Mutating a helical minibinder against a bacterial metal-binding protein

The starting design is a 72-residue helical minibinder that the prediction cannot place with any confidence on its target, a metal-binding protein from Pseudomonadota. All structures and effects described here are computed, so each verdict reflects a predicted interface and not an experiment.

Target sequence: MTSRRSLMLGAAAAAALFPALGARATGPAITVHKDPSCGCCDGWVEHLRRAGFQVAVAEGDVQAAKHSLGVPEDLASCHTATVGGYVVEGHVPAHAITRLLAERPTIAGLAVPGMPAGSPGMEGGRPETYAVIAFAPAGRSTFGRYREARPA

Starting design: QPPTMEDFRRAAERDPERFRRAYRRHREAYRRGDKEAADRVLADLLGISLEEARRYGQYAGSMFSWYMMQNQ

Structure prediction before any mutation:
């Protein structure tokens, strides 16, 4: 009698362990270098977290981080991030980062120069269509065009 | 209408020392999570209503930080 109950309880316990996979299912890790008082940077971080990224924030000398990571000065924005071996400069939508990580092109990173109105973290202005730029030592190209957080 | 980079440029040119003090006060309020204090700084600096500052606070605060980074 005890062996049948123990066996059934053991099977039920094993089945209950499968839901724990959701707790281990985490999105890509991204490190964001930002000024402590940058509000749009925080809005962008929240956008990434909502999209499932594991965001670590490194507050400090953002300009030093940009130079160390090889961010071109004319593509610069208010924050710099790294994810999956790529540099992500500025208000790059989570959709573009997800595509970057899926395709893994031979580039240094993605950039959204400046702070386009309506880009993630820049809500409240009149939305504009903006380009996500792929950059590498060999050159640059348009990775995609976006309005708000979605492909345009 | 949301604040613009030009609004920050004009505020900085009008009174540079007041502008730098406003940035420090806004930064301090933001770091302690005091959104109300941060929005009041923006309203005073830009000459907009507190309601407008509350509506655009993250957007305007981001422009404030970006302006300071470019003009260090």

Each design is made from the best one so far, called the parent sequence, and is compared with it. Mutated residues always belong to the binder.

The first design changes Gln58 to Leu, in helix 4, and scores level with the parent sequence. A polar amide becomes a hydrocarbon of similar size, but the binder's placement stays uncertain and no contacts can be assigned. The mutation is not kept.

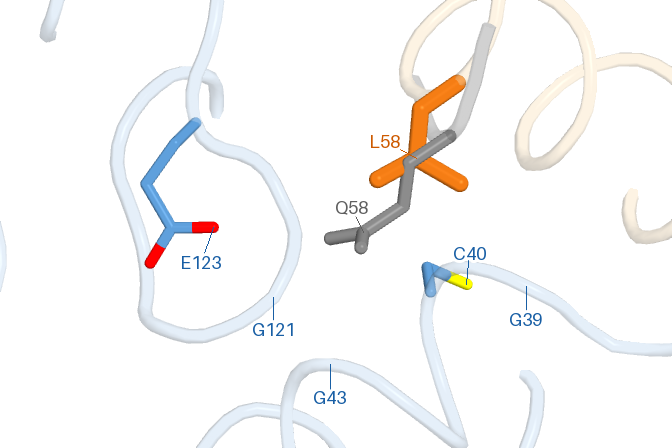
Gln58 to Leu near target Gly39, Cys40 and Glu123, with the old side chain gray, the new one orange and target residues blue. Throughout, dashed lines are the polar contacts of just the one model drawn; some don't hold up in repeat predictions, and the text doesn't count them.

Changing both Tyr56 and Tyr59 to Met is predicted to impair binding. Helix 4 gives up two aromatic rings for flexible chains. With neither version reliably docked, the loss cannot be traced to a contact or to either mutation alone.

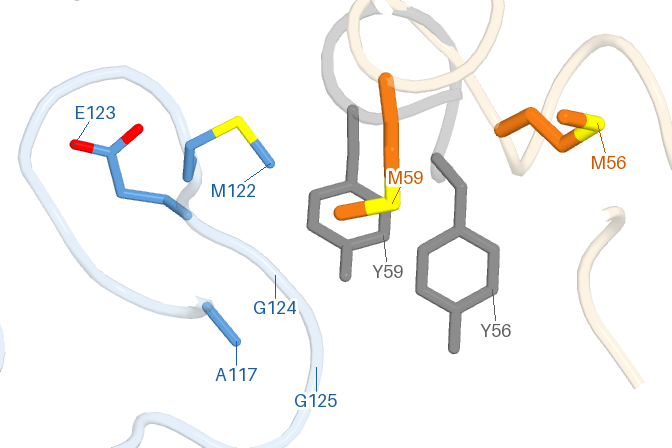
Tyr56 to Met and Tyr59 to Met, with target Ala117 and Met122 to Gly125.

A design combining Pro2 to Gln, in the N-terminal loop, with Tyr59 to Leu scores below the parent sequence. The binder still has no settled position. Both weaker designs so far replace Tyr59 with an aliphatic residue, although each carries another mutation that could be responsible.

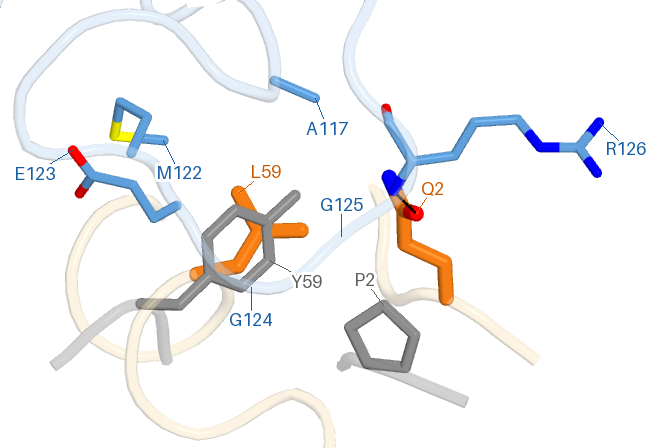
Pro2 to Gln and Tyr59 to Leu, with target Ala117 and Met122 to Arg126.

With Trp66 to Phe, the modelled interaction is essentially unchanged. This helix 4 side chain shrinks but stays aromatic, and the placement remains too doubtful to show what it touches. Trp66 stays.

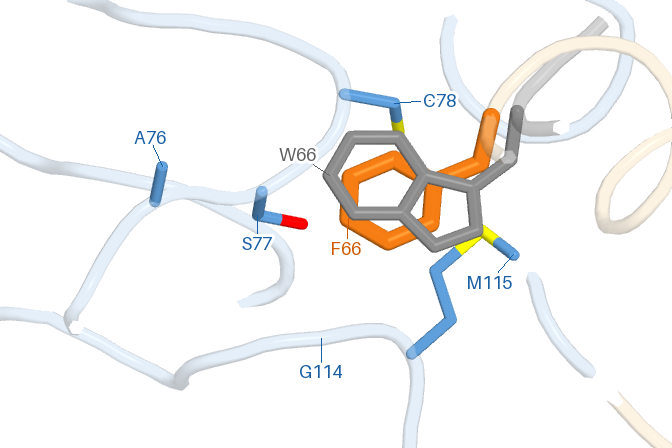
Trp66 to Phe, with target Ala76, Ser77, Cys78, Gly114 and Met115.

Ser62 to Thr, also in helix 4, makes the modelled interaction weaker. Threonine retains the hydroxyl and adds a methyl branch, which could crowd a tight site or suit the helix less well. There is no dependable geometry to test either idea.

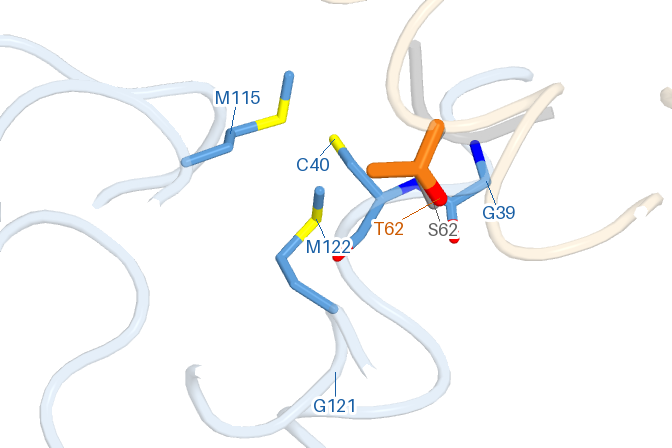
Ser62 to Thr, with target Gly39, Cys40, Met115, Gly121 and Met122.

Pairing Gln58 to Leu with Ser62 to Leu gives a design that scores below the parent sequence. Again no contacts can be trusted. Since Leu58 was neutral alone, the larger, nonpolar residue at position 62 is the likelier cause.

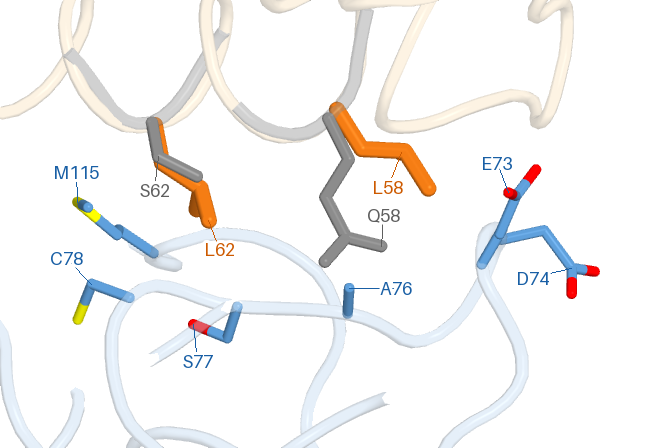
Gln58 to Leu and Ser62 to Leu, with the old binder laid onto the new pose near target Glu73, Asp74, Ser77 and Cys78.

Tyr59 to Arg is predicted to make little difference to binding. A long cation replaces the ring without giving the binder a defined seat, so the result says little about what this position needs in a formed interface. The starting design remains the parent sequence.

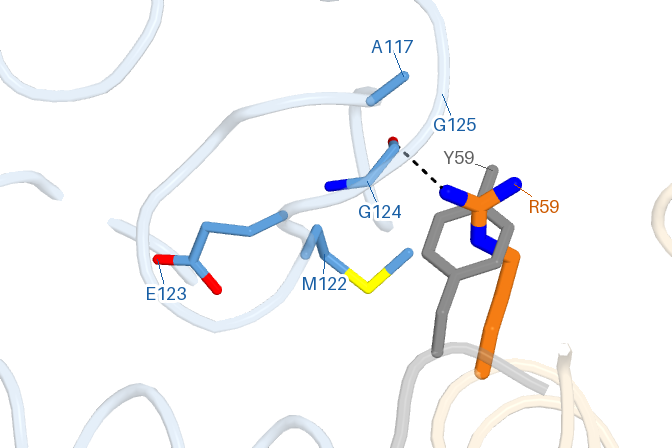
Tyr59 to Arg, with target Ala117 and Met122 to Gly125.

Ser65 to Gly scores about the same as the parent sequence. Removing this small helix 4 side chain leaves the docking as uncertain as before, and the mutation is set aside.

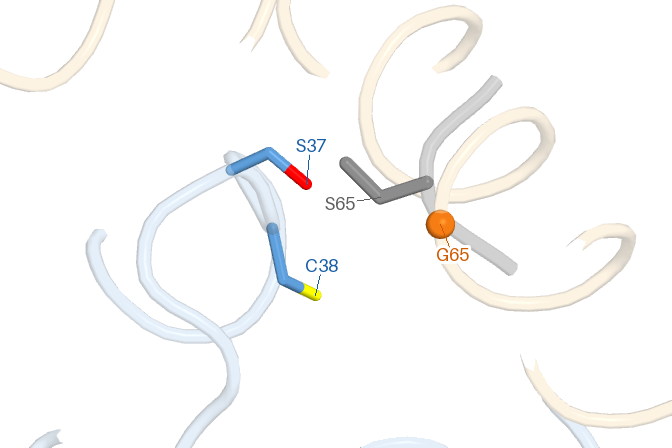
Ser65 to Gly, with target Ser37 and Cys38.

The design with Arg31 to Leu, in helix 2, scores far above the parent sequence and takes its place. The binder now has a well-defined position, with Leu31 resting against Pro36 and Ser37 in a target loop. A compact hydrocarbon plausibly suits the proline ring better than a long, charged arginine that is costly to shield from water. Other contacts can now be read as well. The binder's Arg27 forms a salt bridge with target Asp35 and a hydrogen bond with Ser37, while its Ser62 hydrogen-bonds to the backbone of target Cys40.

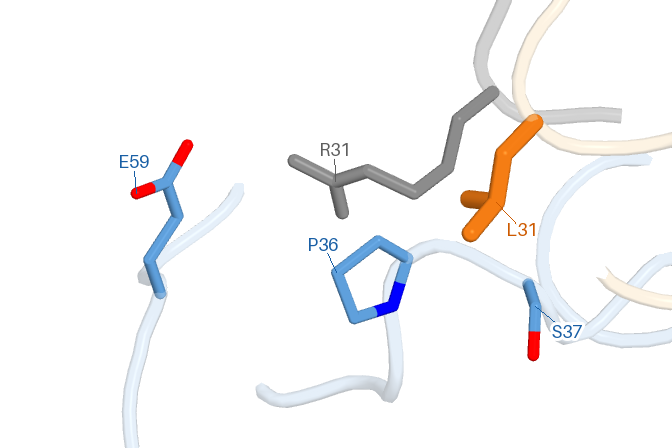
Arg31 to Leu, with target Pro36, Ser37 and Glu59.

When Ser62 to Tyr is combined with Met63 to Val, the modelled interaction gets much weaker. In the parent sequence, Ser62 lies against target Cys40, while Met63 only grazes Met115 and Met122. After the change the binder loses its defined position altogether. A bulky ring probably cannot fit where serine meets the target backbone, in keeping with the earlier Thr and Leu results, but Val63 may share the blame.

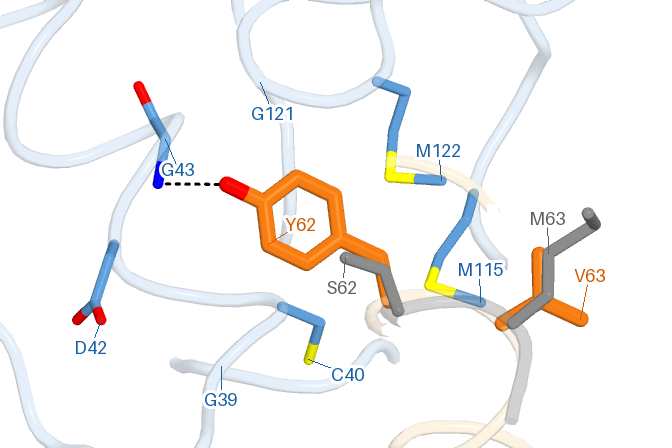
Ser62 to Tyr and Met63 to Val, with target Gly39, Cys40, Met115 and Met122.

Pro2 to Leu together with Tyr56 to Asp scores on a par with the parent sequence. Pro2 touched target Gly125 and Tyr56 touched Gly124, and neither replacement keeps a steady contact. The interface also rearranges. Arg27 loses its bonds to Asp35 and Ser37, and Leu31 leaves Ser37, but the binder's Tyr23 and Ser65 gain hydrogen bonds to Asp35, and Ser65 meets Cys38. These gains may offset the losses. Neither mutation is carried forward.

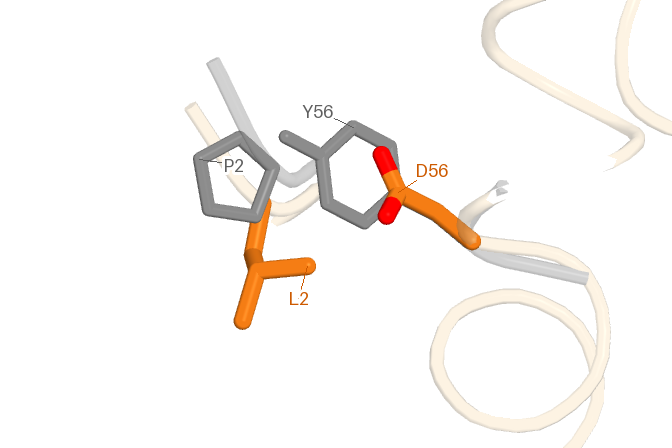
Pro2 to Leu and Tyr56 to Asp, with the old binder laid onto the new pose and no target residue close enough to be drawn.

Leu31 to Ile with Met63 to Ile is predicted to improve binding, and both mutations enter the parent sequence. Ile31 covers Pro36 and Ser37 as leucine did, and Ile63 stays at the fringe of Met115 and Met122. Elsewhere, the binder's Tyr30 gains contact with target Cys38 and its Tyr56 leaves Gly124. The branched side chains may seat the helices a little differently, but the contacts do not show which mutation brings the benefit.

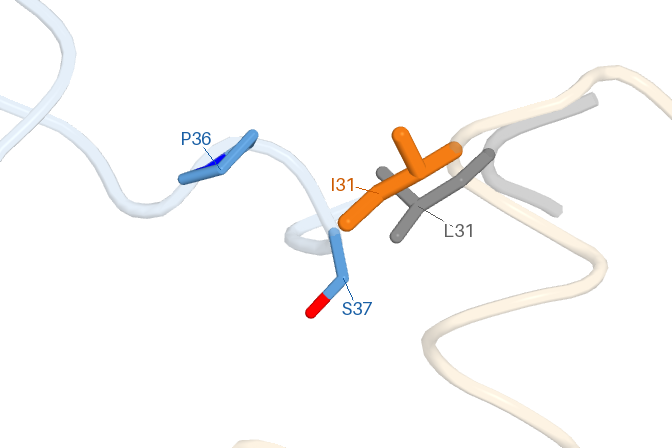
Leu31 to Ile, with target Pro36 and Ser37.

Trp66 to Phe, made in this new background, scores below the parent sequence. Both rings lie against target Ser77, Cys78, Gly114 and Met115, so no lost partner explains the drop. The broader indole presumably covers this patch more fully, and Trp66 is retained. The same mutation was neutral in the starting design, perhaps because there was no settled interface to damage.

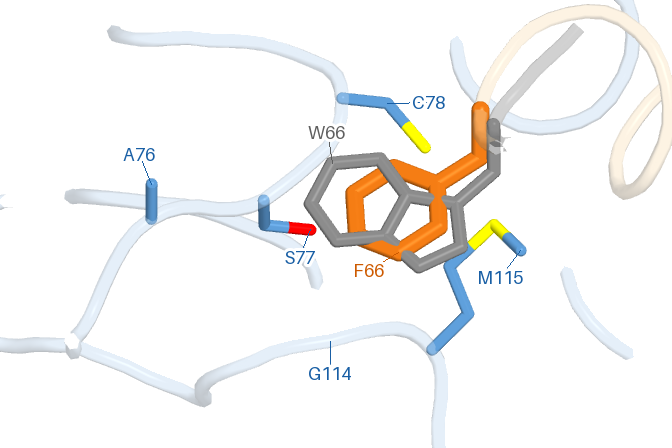
Trp66 to Phe, with target Ala76, Ser77, Cys78, Gly114 and Met115.

With Ser65 to Met, the modelled interaction gets stronger. Serine only brushed target Ser37, whereas methionine reaches Cys38 and lies against it. Its flexible, nonpolar thioether is a reasonable match for a cysteine side chain, and this appears to outweigh a lost contact between the binder's Met69 and target Cys78. Met65 joins the parent sequence.

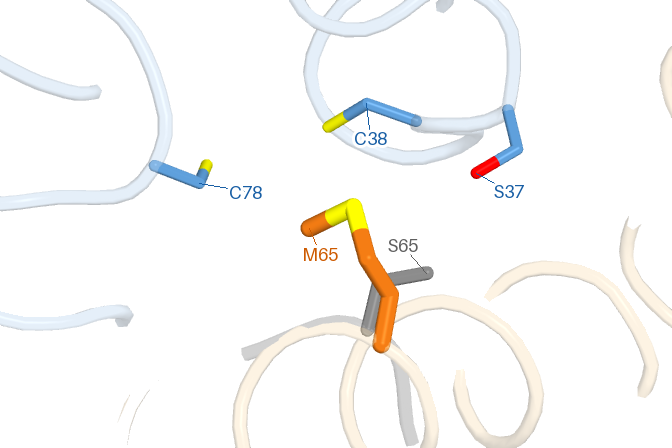
Ser65 to Met, with target Ser37, Cys38 and Cys78.

Ile31 to Phe is predicted to impair binding severely. The ring keeps contact with Ser37 but loses Pro36. The salt bridge from Arg27 to Asp35 also goes, as do the contacts of Tyr30 with Cys38 and Gln58 with Gly39, while Ser62 picks up Met122. Being hydrophobic thus seems insufficient here, and the large, flat ring probably shifts the binder away from its neighbouring contacts.

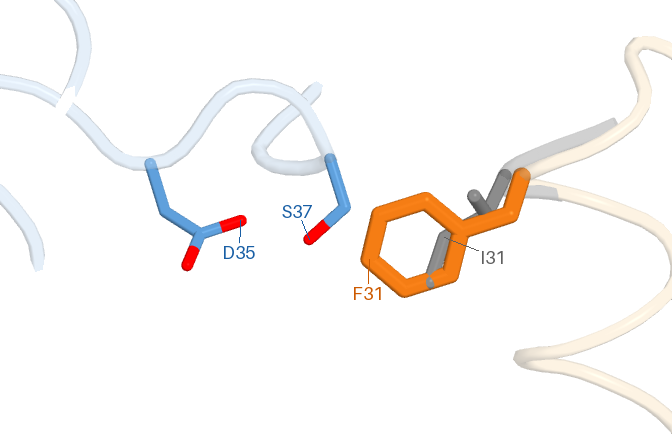
Ile31 to Phe, with the old binder laid onto the new pose near target Asp35 and Ser37.

A design carrying Tyr30 to Val and Tyr59 to Gln scores far below the parent sequence. Tyr30, in helix 2, lay along target Ser37, Cys38 and Gly39 and hydrogen-bonded to Asp42, but the short valine reaches only Ser37. Tyr59 covered Met122, Gly124 and Gly125, and glutamine keeps only Met122 while adding a hydrogen bond to the Glu123 backbone. New contacts of Met65 with Asp35 and Trp66 with Ala76 do not make up the difference. Flat rings likely suit these stretches because glycine leaves the backbone exposed, though the cost cannot be divided between the mutations.

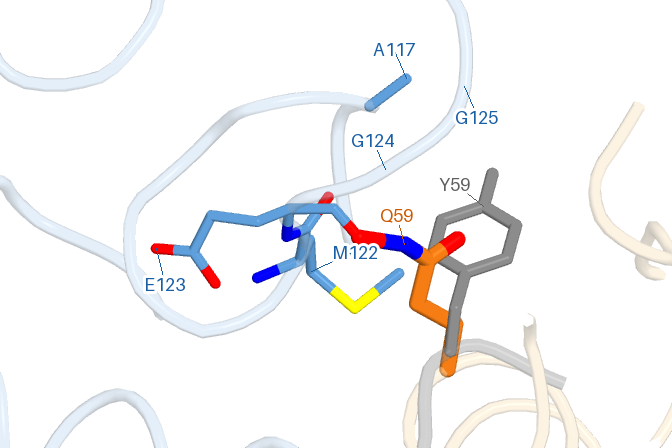
Tyr59 to Gln, with target Ala117 and Met122 to Gly125.

Ile31 to Lys makes the modelled interaction much weaker. Lysine touches Ser37 but not Pro36, and the loss stands even though the binder's Ser62 and Ile63 now lie against Met122 and its Met65 against Cys78. Like the original arginine, a long, charged side chain appears ill suited to the proline surface.

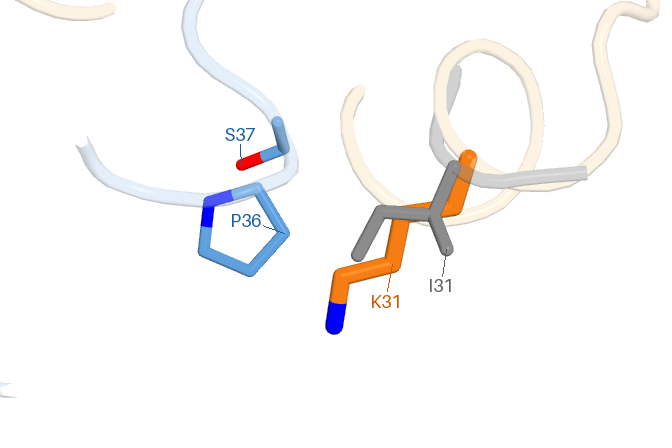
Ile31 to Lys, with target Pro36 and Ser37.

Arg27 to Gln combined with Ile31 to Gln is predicted to impair binding greatly. Gln27 preserves the contact and hydrogen bond with Ser37 but, lacking a charge, cannot keep the salt bridge to Asp35. Gln31 holds Ser37 and loses Pro36, as Phe and Lys did. Added contacts of Ser62 with Met122, and of Met65 and Met69 with Cys78, do not compensate. Either mutation could contribute, so the value of the salt bridge is not isolated.

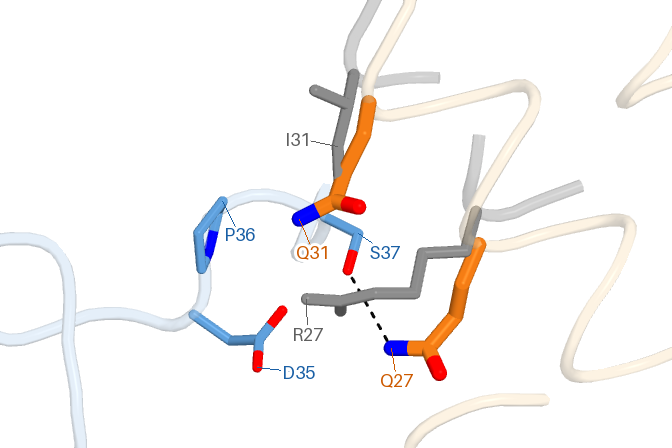
Arg27 to Gln and Ile31 to Gln, with target Asp35, Pro36 and Ser37.

The best design overall therefore carries Arg31 to Ile, Met63 to Ile and Ser65 to Met. It scores far above the starting design, and its interface is predicted with confidence.

Final design: QPPTMEDFRRAAERDPERFRRAYRRHREAYIRGDKEAADRVLADLLGISLEEARRYGQYAGSIFMWYMMQNQ

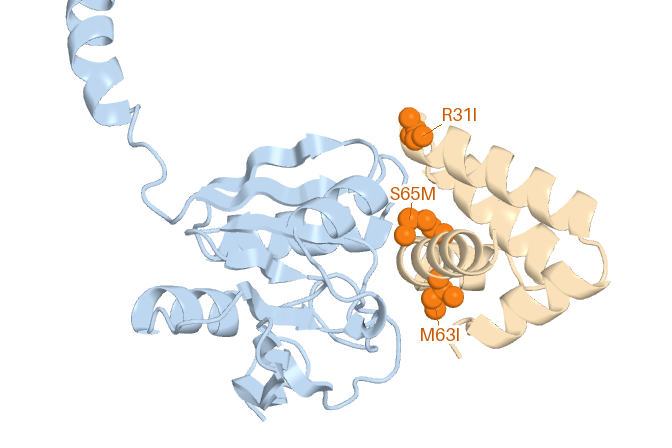
The whole final complex, with the target pale blue, the binder pale orange and the side chains that differ from the start as orange spheres.

The predictions favor a binder whose helix 2 lies along the target from Asp35 to Asp42. The clearest requirement is a medium-sized aliphatic residue, Ile or Leu, at position 31 against Pro36 and Ser37. Charged or aromatic residues there fare much worse, and Gln is also suspect. Beside it, the favored arrangement has a cation at position 27 facing Asp35 and a tyrosine at position 30 spanning Ser37 to Gly39 and bonding to Asp42, although both were changed only alongside other mutations.

On helix 4, the predictions favor a small serine at position 62 against Cys40, a longer nonpolar methionine at 65 on Cys38, and a full-sized tryptophan at 66 over Ser77, Cys78, Gly114 and Met115. Gln58 hydrogen-bonds to the Gly39 backbone and Tyr59 covers Met122, Gly124 and Gly125, but neither was tested alone in a well-placed binder. Positions 2, 56 and 63 appear peripheral. The changes to avoid are adding bulk at 62, shrinking the ring at 66, removing the tyrosines at 30 and 59 together, and above all any replacement at 31 that gives up Pro36.